Building a Small Binder Against a Tse2 Toxin Domain, Edit by Edit

The surface covered here has two characters. One part is greasy: Ala62, Pro63 and Met64 form a patch, with Val123 and Val124 from the end of the target's chain close by. Around it sit positive charges, namely Arg23, Arg28, Lys31, Arg58 and Arg87. The target is a Tse2 ADP-ribosyltransferase toxin domain-containing protein from bacteria, and the binder is a 67-residue helical miniprotein. Every structure and every outcome below was computed, not measured in a laboratory, so whether any of these designs really binds is unknown.

Target sequence: MQVEDLFLAPEDLYRLGNSTSPRLTNIRRPKDVDTIDVNGIAVVVANGKGISLSTKQRLDSAPMSGWVWKIPKGVQVPSGLRLLNDRPGHYSLCPVSNMPLDEFKGLLSKMAMKCQKVFKKQVV

Starting binder: NLQDLLNDPEVRQVRRYMRRLRRLLRRYPGNRKIRRALLQFQKKAIKWMKDEYPDYSEQEILQVLQQ

Backbone model:
Amino acid sequence: MQVEDLFLAPEDLYRLGNSTSPRLTNIRRPKDVDTIDVNGIAVVVANGKGISLSTKQRLDSAPMSGWVWKIPKGVQVPSGLRLLNDRPGHYSLCPVSNMPLDEFKGLLSKMAMKCQKVFKKQVV
Amino acid sequence: NLQDLLNDPEVRQVRRYMRRLRRLLRRYPGNRKIRRALLQFQKKAIKWMKDEYPDYSEQEILQVLQQ
């Protein structure tokens, strides 16, 4: 069954970051996204891979410390991005169509401005 | 490629905590609380890495966590 594209947060979503950033633009390849080279330009492939966001339950189970950043329920993603609830407790914040990596980072920066730093998580 | 996992900042944080627990257990080898904490954390770390890094086998994940 195919997962529907979402254009707003259907519930509170969370991301571990540092004290100043939810680290949405710190893209790991190939873990976060796949890219292809188009005439020397890195282009992100719109295949459902993206930046991970978690439900509170999934965040709580992560074996890591860090500052927790929240995307409140109802926050719209920037035009050109979508959310996929691709597995239990996990959302992929990803492009709707192939786009240059720098464009993707720009949209992720806009999304980061909508995140709220809420608390520091300790391991265990 | 296991080097990509070893270089991942989140994986490095998990490995650092695992190494800290192993050092404590070597210092206090009979301490059941430390042993339990290591086993519990390792279980959570394996589950998390399997979910976050689906392209890697459990054996590869264990290999990375043991370093």

In the starting model, the binder met the positive charges with acids. Asp8 and Glu10 formed salt bridges with the target's Arg28, Asp51 with Arg58 and Arg87, and Glu52 with Lys31 and Arg58. The binder's Gln13, Tyr17, Phe41 and Trp48 covered the greasy patch and the chain end, while Lys44 lay against Ser61 and Tyr53 against Lys31. Each step below edited the best design so far.

Step 1 combined Glu10→Asn and Asp51→Thr. Versus the best design so far, the pair was predicted to bind worse, so the start was kept. Glu10 had paired with the target's Arg28 and touched Met64; Asn10 kept only Met64. Asp51 had bridged Arg58 and Arg87; Thr51 still touched both, and its backbone hydrogen bond to Arg87 survived, but the salt bridges were gone. Losing two acids beside arginines probably hurt.

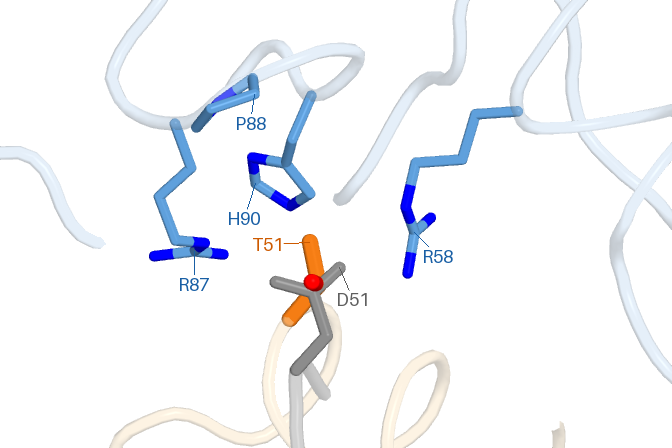
Step 1, Asp51→Thr, with the old side chain in gray, the new one in orange and the target's Arg58, Arg87, Pro88 and His90 in blue. Dashes in these pictures mark polar contacts in a single prediction; the description keeps to bonds found in a majority of the models.

Step 2 made three edits: Gln13→Ile, Lys44→Glu and Tyr53→Lys. Relative to the best design so far, the trio was predicted to bind far worse, and it was dropped. Gln13 had rested on the target's Met64 and hydrogen-bonded to the backbone of Ser65, Lys44 had touched Ser61, and Tyr53 had covered Lys31. The new complex could not be placed reliably, so its contacts can't be compared. One plausible problem is Lys53, which would bring a positive charge toward the target's Lys31.

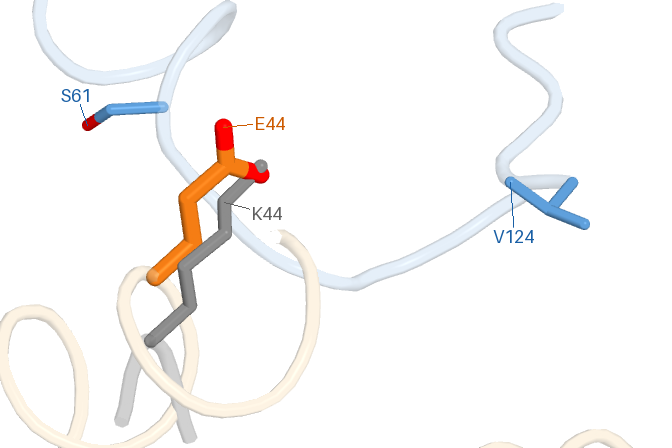
Step 2, Lys44→Glu, shown with the target's Ser61 and Val124.

Step 3 was a single edit, Glu52→Tyr in the binder: likely a poorer binder than the best design so far, which stayed in place. Glu52 had formed salt bridges with the target's Lys31 and Arg58. Tyr52 lay against Arg58 and Pro88 and hydrogen-bonded to Arg58's backbone, but it has no negative charge to offer, which probably explains the loss.

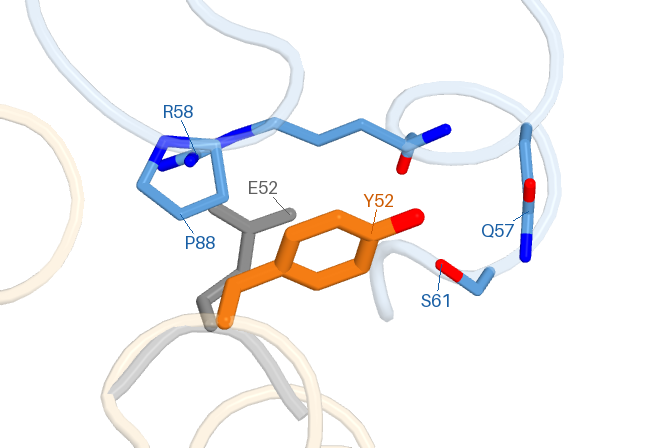
Step 3, Glu52→Tyr, with the old binder laid onto the new pose and the target's Gln57, Arg58, Ser61 and Pro88 drawn.

Step 4 paired Asn1→Ser with Asp8→Glu. According to the prediction, these edits made the binder worse at holding the target, and they were not kept. Residue 1 had no steady contact before or after. Asp8 had a salt bridge with the target's Arg28, and Glu8 kept it. The contacts therefore don't explain the drop.

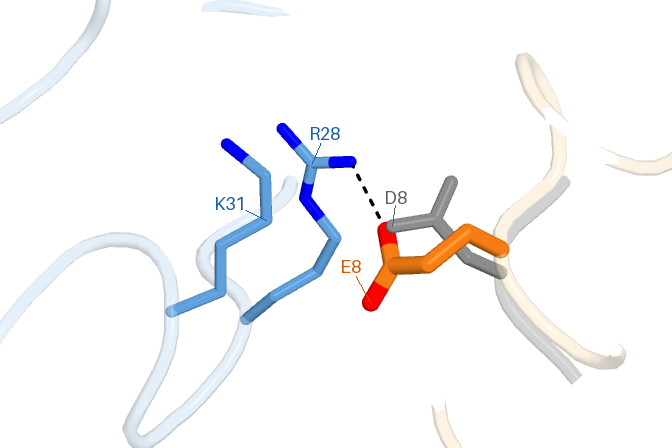
Step 4, Asp8→Glu, beside the target's Arg28 and Lys31.

Step 5 changed one residue on the binder's third helix, Phe41→Ile. The modeled complex suggested that this edit, versus the best design so far, tightened binding to the target, and it was carried forward. Phe41 had touched the target's Pro63 and Val123; Ile41 kept only Pro63. Around it, though, Val14 now met Met64, Ala45 met Pro63, and Tyr17's side chain hydrogen-bonded to the backbone of Val124. The smaller greasy residue may have let its neighbors settle closer.

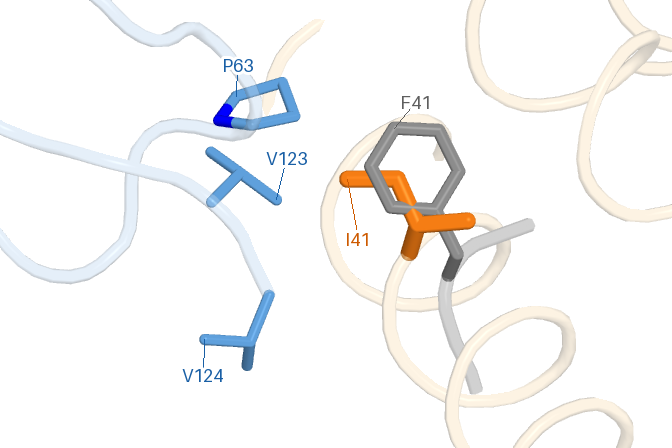
Step 5, Phe41→Ile, near the target's Pro63, Val123 and Val124.

Step 6 brought Glu10→Met, Val14→Ala and Lys44→Arg. Versus the best design so far, the three together were predicted to bind far worse, and they were discarded. Glu10 had paired with the target's Arg28, Val14 had covered Pro63 and Met64, and Lys44 had only grazed Asp60, Ser61 and Pro63. No dependable pose came out, so what replaced those contacts is unclear. Met10 cannot form the salt bridge that Glu10 did, which may be part of the cost.

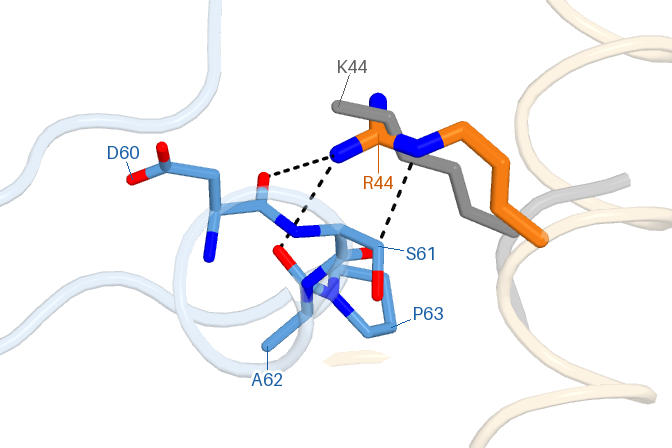
Step 6, Lys44→Arg, with the target's Asp60, Ser61, Ala62 and Pro63.

Step 7 joined Pro9→Leu, Ala37→Phe and Lys44→Glu. Relative to the best design so far, the set was predicted to bind worse, and it went no further. All three original residues had made only light contacts: Pro9 with the target's Arg28, Ala37 with Val124, and Lys44 with Asp60, Ser61 and Pro63. Their replacements had no steady contact at all. Ile41 also lost Pro63. Perhaps the bulkier Phe37 fitted poorly, but the three edits can't be separated.

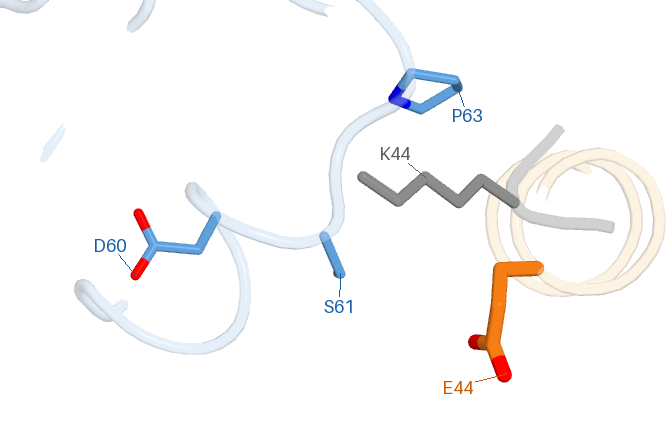
Step 7, Lys44→Glu, near the target's Asp60, Ser61 and Pro63.

Step 8 put Tyr17→Phe and Glu52→Lys in the binder: likely a much poorer binder than the best design so far, which was retained. Tyr17 had covered the target's Val123 and Val124 and hydrogen-bonded to Val124's backbone. Glu52 had bridged Lys31, Arg58 and Arg87. The new pose was too uncertain to read, but a lysine facing three positive residues should be repelled, a likely contributor.

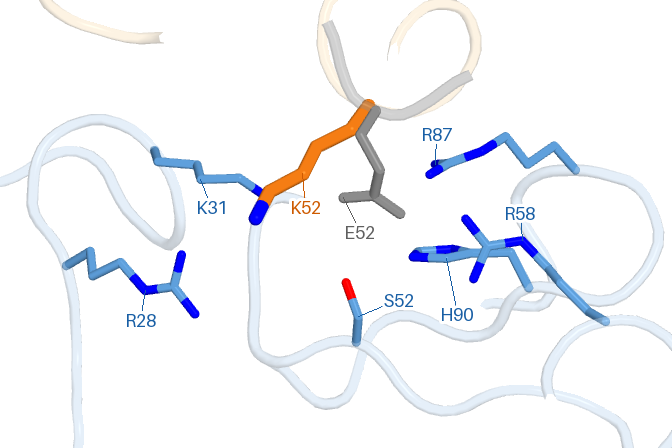
Step 8, Glu52→Lys, with the variant laid onto the earlier design's pose and the target's Lys31, Arg58 and Arg87 among the residues drawn.

Step 9 tested Asn31→Ser alone, in a loop. According to the prediction, this edit made the binder no better or worse at holding the target, so the best design so far was unchanged. Neither residue had a steady contact with the target, which fits the flat result.

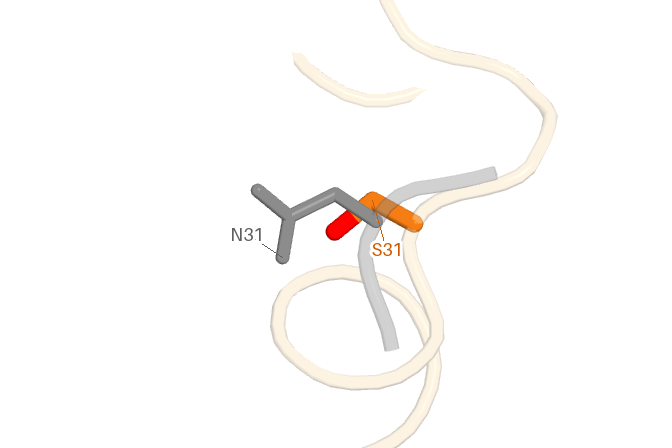
Step 9, Asn31→Ser, where no target residue is close enough to be drawn.

Step 10 combined Ile41→Gln and Tyr53→Thr. The modeled complex suggested that these edits, versus the best design so far, greatly loosened binding to the target, and they were rejected. Ile41 had rested on the target's Pro63, which Gln41 only grazed. Thr53 still touched Lys31, as Tyr53 had. Ala45 lost Pro63, and Glu52 lost its bridge to Arg87. A polar side chain against a greasy proline is a likely part of the trouble.

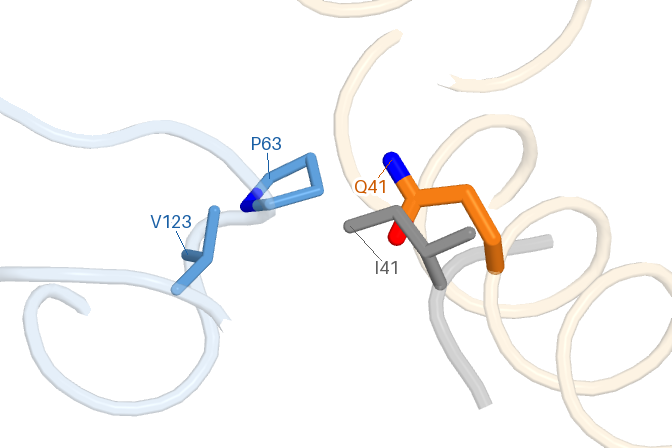
Step 10, Ile41→Gln, facing the target's Pro63 and Val123.

Step 11 introduced two large aromatics, Pro9→Trp and Ala45→Phe. Versus the best design so far, the pair was predicted to bind worse, and it was set aside. Trp9 gained contact with the target's Arg23, where Pro9 had only brushed Arg28. Ala45 had sat firmly on Pro63, but Phe45 met it only lightly. Phe45 may simply be too large for that spot.

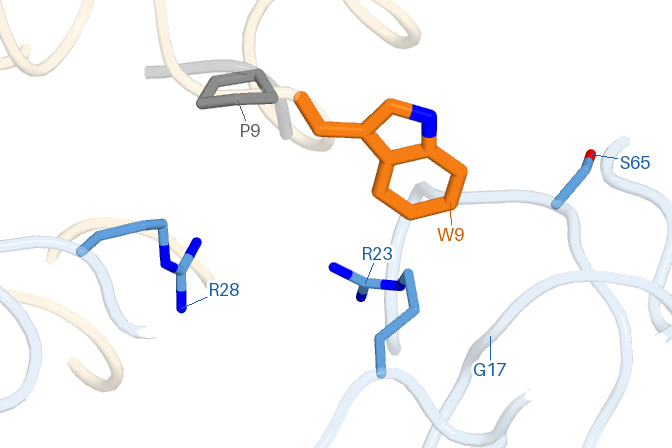
Step 11, Pro9→Trp, with the target's Gly17, Arg23, Arg28 and Ser65.

Step 12 made three edits: Glu10→Asp, Tyr17→Asn and Asn31→Ser. Relative to the best design so far, the trio was predicted to bind better, and it became the new best. Asp10 kept both the salt bridge with the target's Arg28 and the contact with Met64. Asn17 touched only Val124, giving up Tyr17's contact with Val123 and its hydrogen bond. Leu21 gained Val124, while Val14 lost Met64 and Ile41 lost Pro63. Ser31 had been neutral alone, so the gain probably came from position 10, position 17 or both, though the contact list doesn't show why.

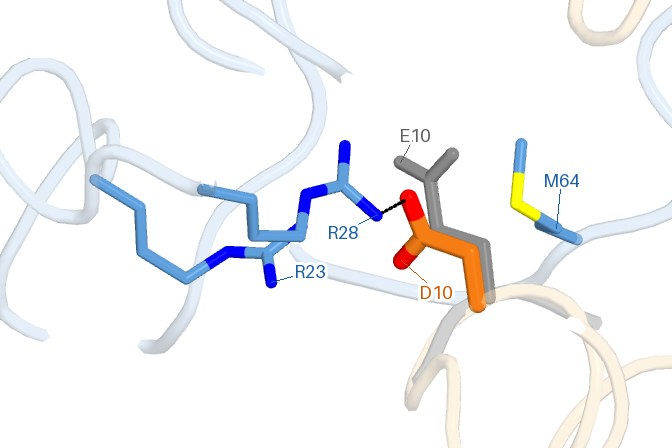
Step 12, Glu10→Asp, with the target's Arg23, Arg28 and Met64.

Step 13 placed Gln13→Leu, Ala45→Phe and Tyr53→Trp in the binder: likely a poorer binder than the best design so far, which stood. Leu13 still covered the target's Met64 but lost Gln13's hydrogen bond to the backbone of Ser65. Phe45 again only skimmed Pro63, and Trp53 stayed on Lys31 as Tyr53 had. Leucine's inability to make that hydrogen bond is one likely cost.

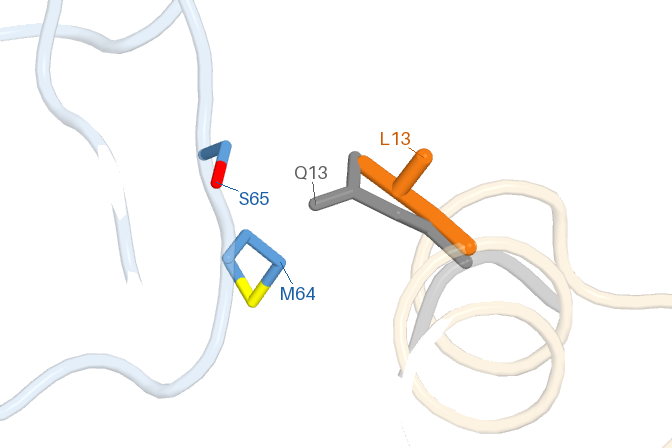
Step 13, Gln13→Leu, beside the target's Met64 and Ser65.

Step 14 was the single edit Asn17→Gln. According to the prediction, it made the binder worse at holding the target, so Asn17 stayed. Asn17 had rested on the target's Val124; Gln17 made only light contact with Pro63, Val123 and Val124, and Ala45 lost Pro63. The two side chains share the same chemistry, so the extra length probably suits this spot less well.

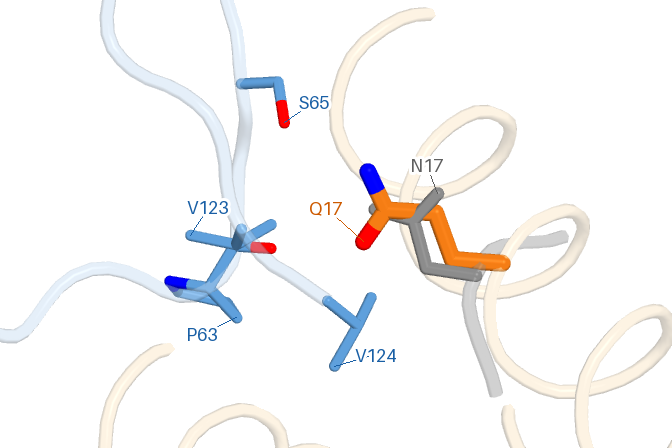
Step 14, Asn17→Gln, with the target's Pro63, Ser65, Val123 and Val124.

Step 15 paired Asp8→Gly with Arg20→Tyr. The modeled complex suggested that these edits, versus the best design so far, loosened binding to the target by a wide margin, and neither was kept. Asp8 had a salt bridge with the target's Arg28, and Arg20 had lightly touched Val124. The new pose was not trustworthy, but glycine has no side chain to pair with Arg28, a probable part of the loss.

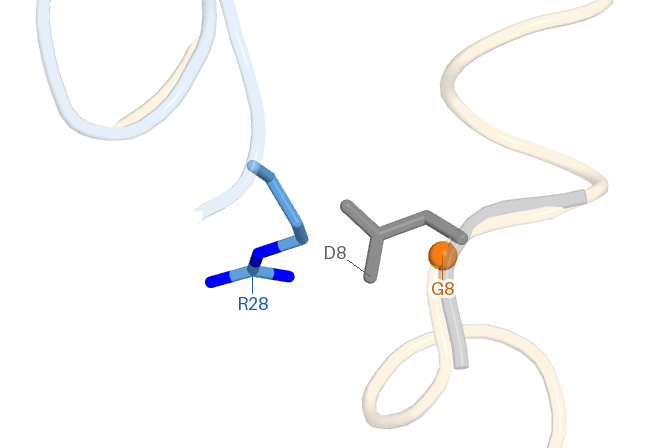
Step 15, Asp8→Gly, with the variant laid onto the earlier design's pose and the target's Arg28 drawn.

Step 16 combined Pro9→Glu and Gln13→Asn. Versus the best design so far, the pair was predicted to bind better, and it was carried forward. Pro9 had barely reached the target's Arg28, whereas Glu9 formed a salt bridge with Arg23. Asn13 kept Gln13's contact with Met64 and its hydrogen bond to Ser65's backbone. Asn17 gained a hydrogen bond to Ser65, and Ile41 reached Val123. The new acid beside an arginine is a likely source of the gain, though the edits weren't tested apart.

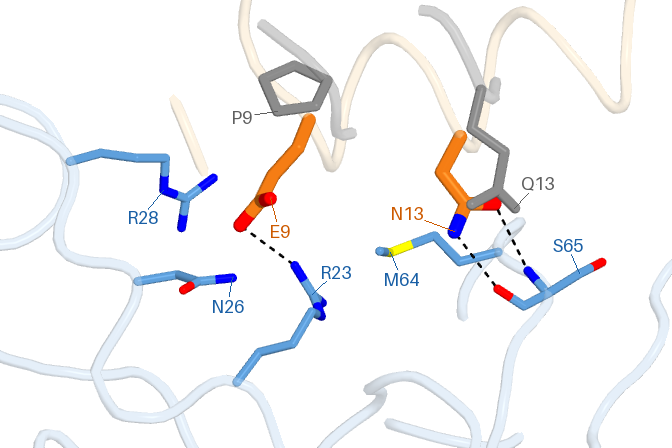
Step 16, Pro9→Glu and Gln13→Asn, with the target's Arg23, Asn26, Arg28, Met64 and Ser65.

Step 17 joined Glu9→Lys and Ala45→Ile. Relative to the best design so far, the two were predicted to bind worse, and they were dropped. Glu9 had bridged the target's Arg23; Lys9 only grazed it, as like charges would suggest. Ile45 kept Ala45's contact with Pro63, but Asp51 lost its backbone hydrogen bond to Arg87.

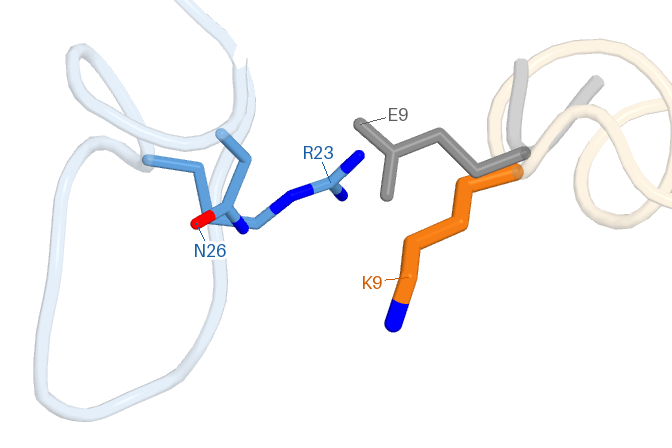
Step 17, Glu9→Lys, near the target's Arg23 and Asn26.

Step 18 put Asp10→Glu, Asn17→Tyr and Ala37→Glu in the binder: likely a far poorer binder than the best design so far, which was kept. Asp10 had bridged the target's Arg23 and Arg28, but Glu10 held only Met64. Asn17 had hydrogen-bonded to Ser65 and to Pro63's backbone; Tyr17 covered Val123 and Val124 instead. Glu37 lay against Val124, a poor match for a charged side chain. The lost salt bridges probably mattered, but the shares can't be divided.

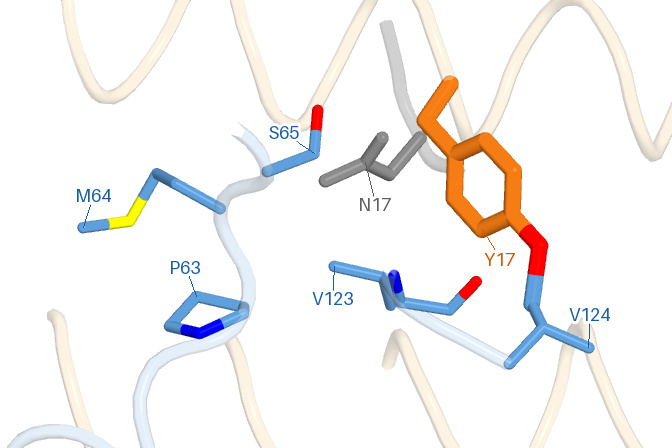
Step 18, Asn17→Tyr, with the target's Pro63, Met64, Ser65, Val123 and Val124.

The overall best was therefore the design from step 16, predicted to bind far better than the start. It differs by Pro9→Glu, Glu10→Asp, Gln13→Asn, Tyr17→Asn, Asn31→Ser and Phe41→Ile.

Final binder: NLQDLLNDEDVRNVRRNMRRLRRLLRRYPGSRKIRRALLQIQKKAIKWMKDEYPDYSEQEILQVLQQ

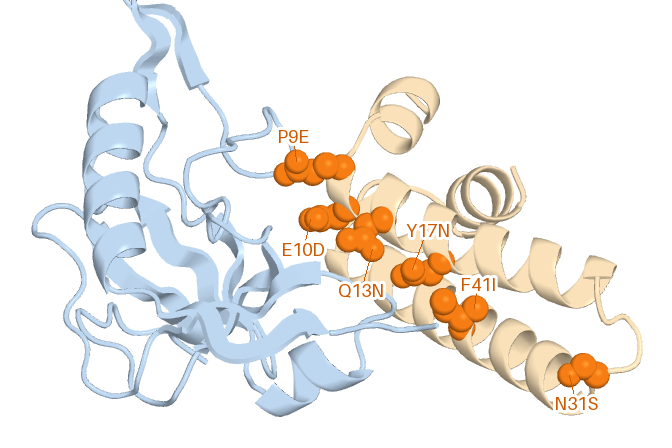
The whole final complex, with the target in pale blue, the binder in pale orange and the side chains that differ from the start as orange spheres.

What does this target want from a binder? The predictions favor acids facing its positive charges: Asp8 for Arg28, Glu9 for Arg23, Asp10 for both, Asp51 for Arg58 and Arg87, and Glu52 for Lys31, Arg58 and Arg87. The clearest single test is at position 52, where tyrosine did worse. Elsewhere, edits that removed an acid always lost, but in company. Charge is not everything, since Asp8→Glu kept its salt bridge in a losing pair.

Against the greasy patch, they favor modest side chains: Ile41, better than phenylalanine on its own, with Val14 and a small Ala45, alongside the never-edited Trp48. Larger residues at 45 appeared only in losing sets. Positions 13 and 17 seem to want short polar side chains that can hydrogen-bond around Ser65. Asn17 beat glutamine directly, while the case for Asn13 rests on a paired edit. Tyr53, over Lys31, was never improved upon, though always changed in company. Position 31 appears free.

The things to avoid are lysine near the target's arginines, a polar residue at 41, and bulk at 45.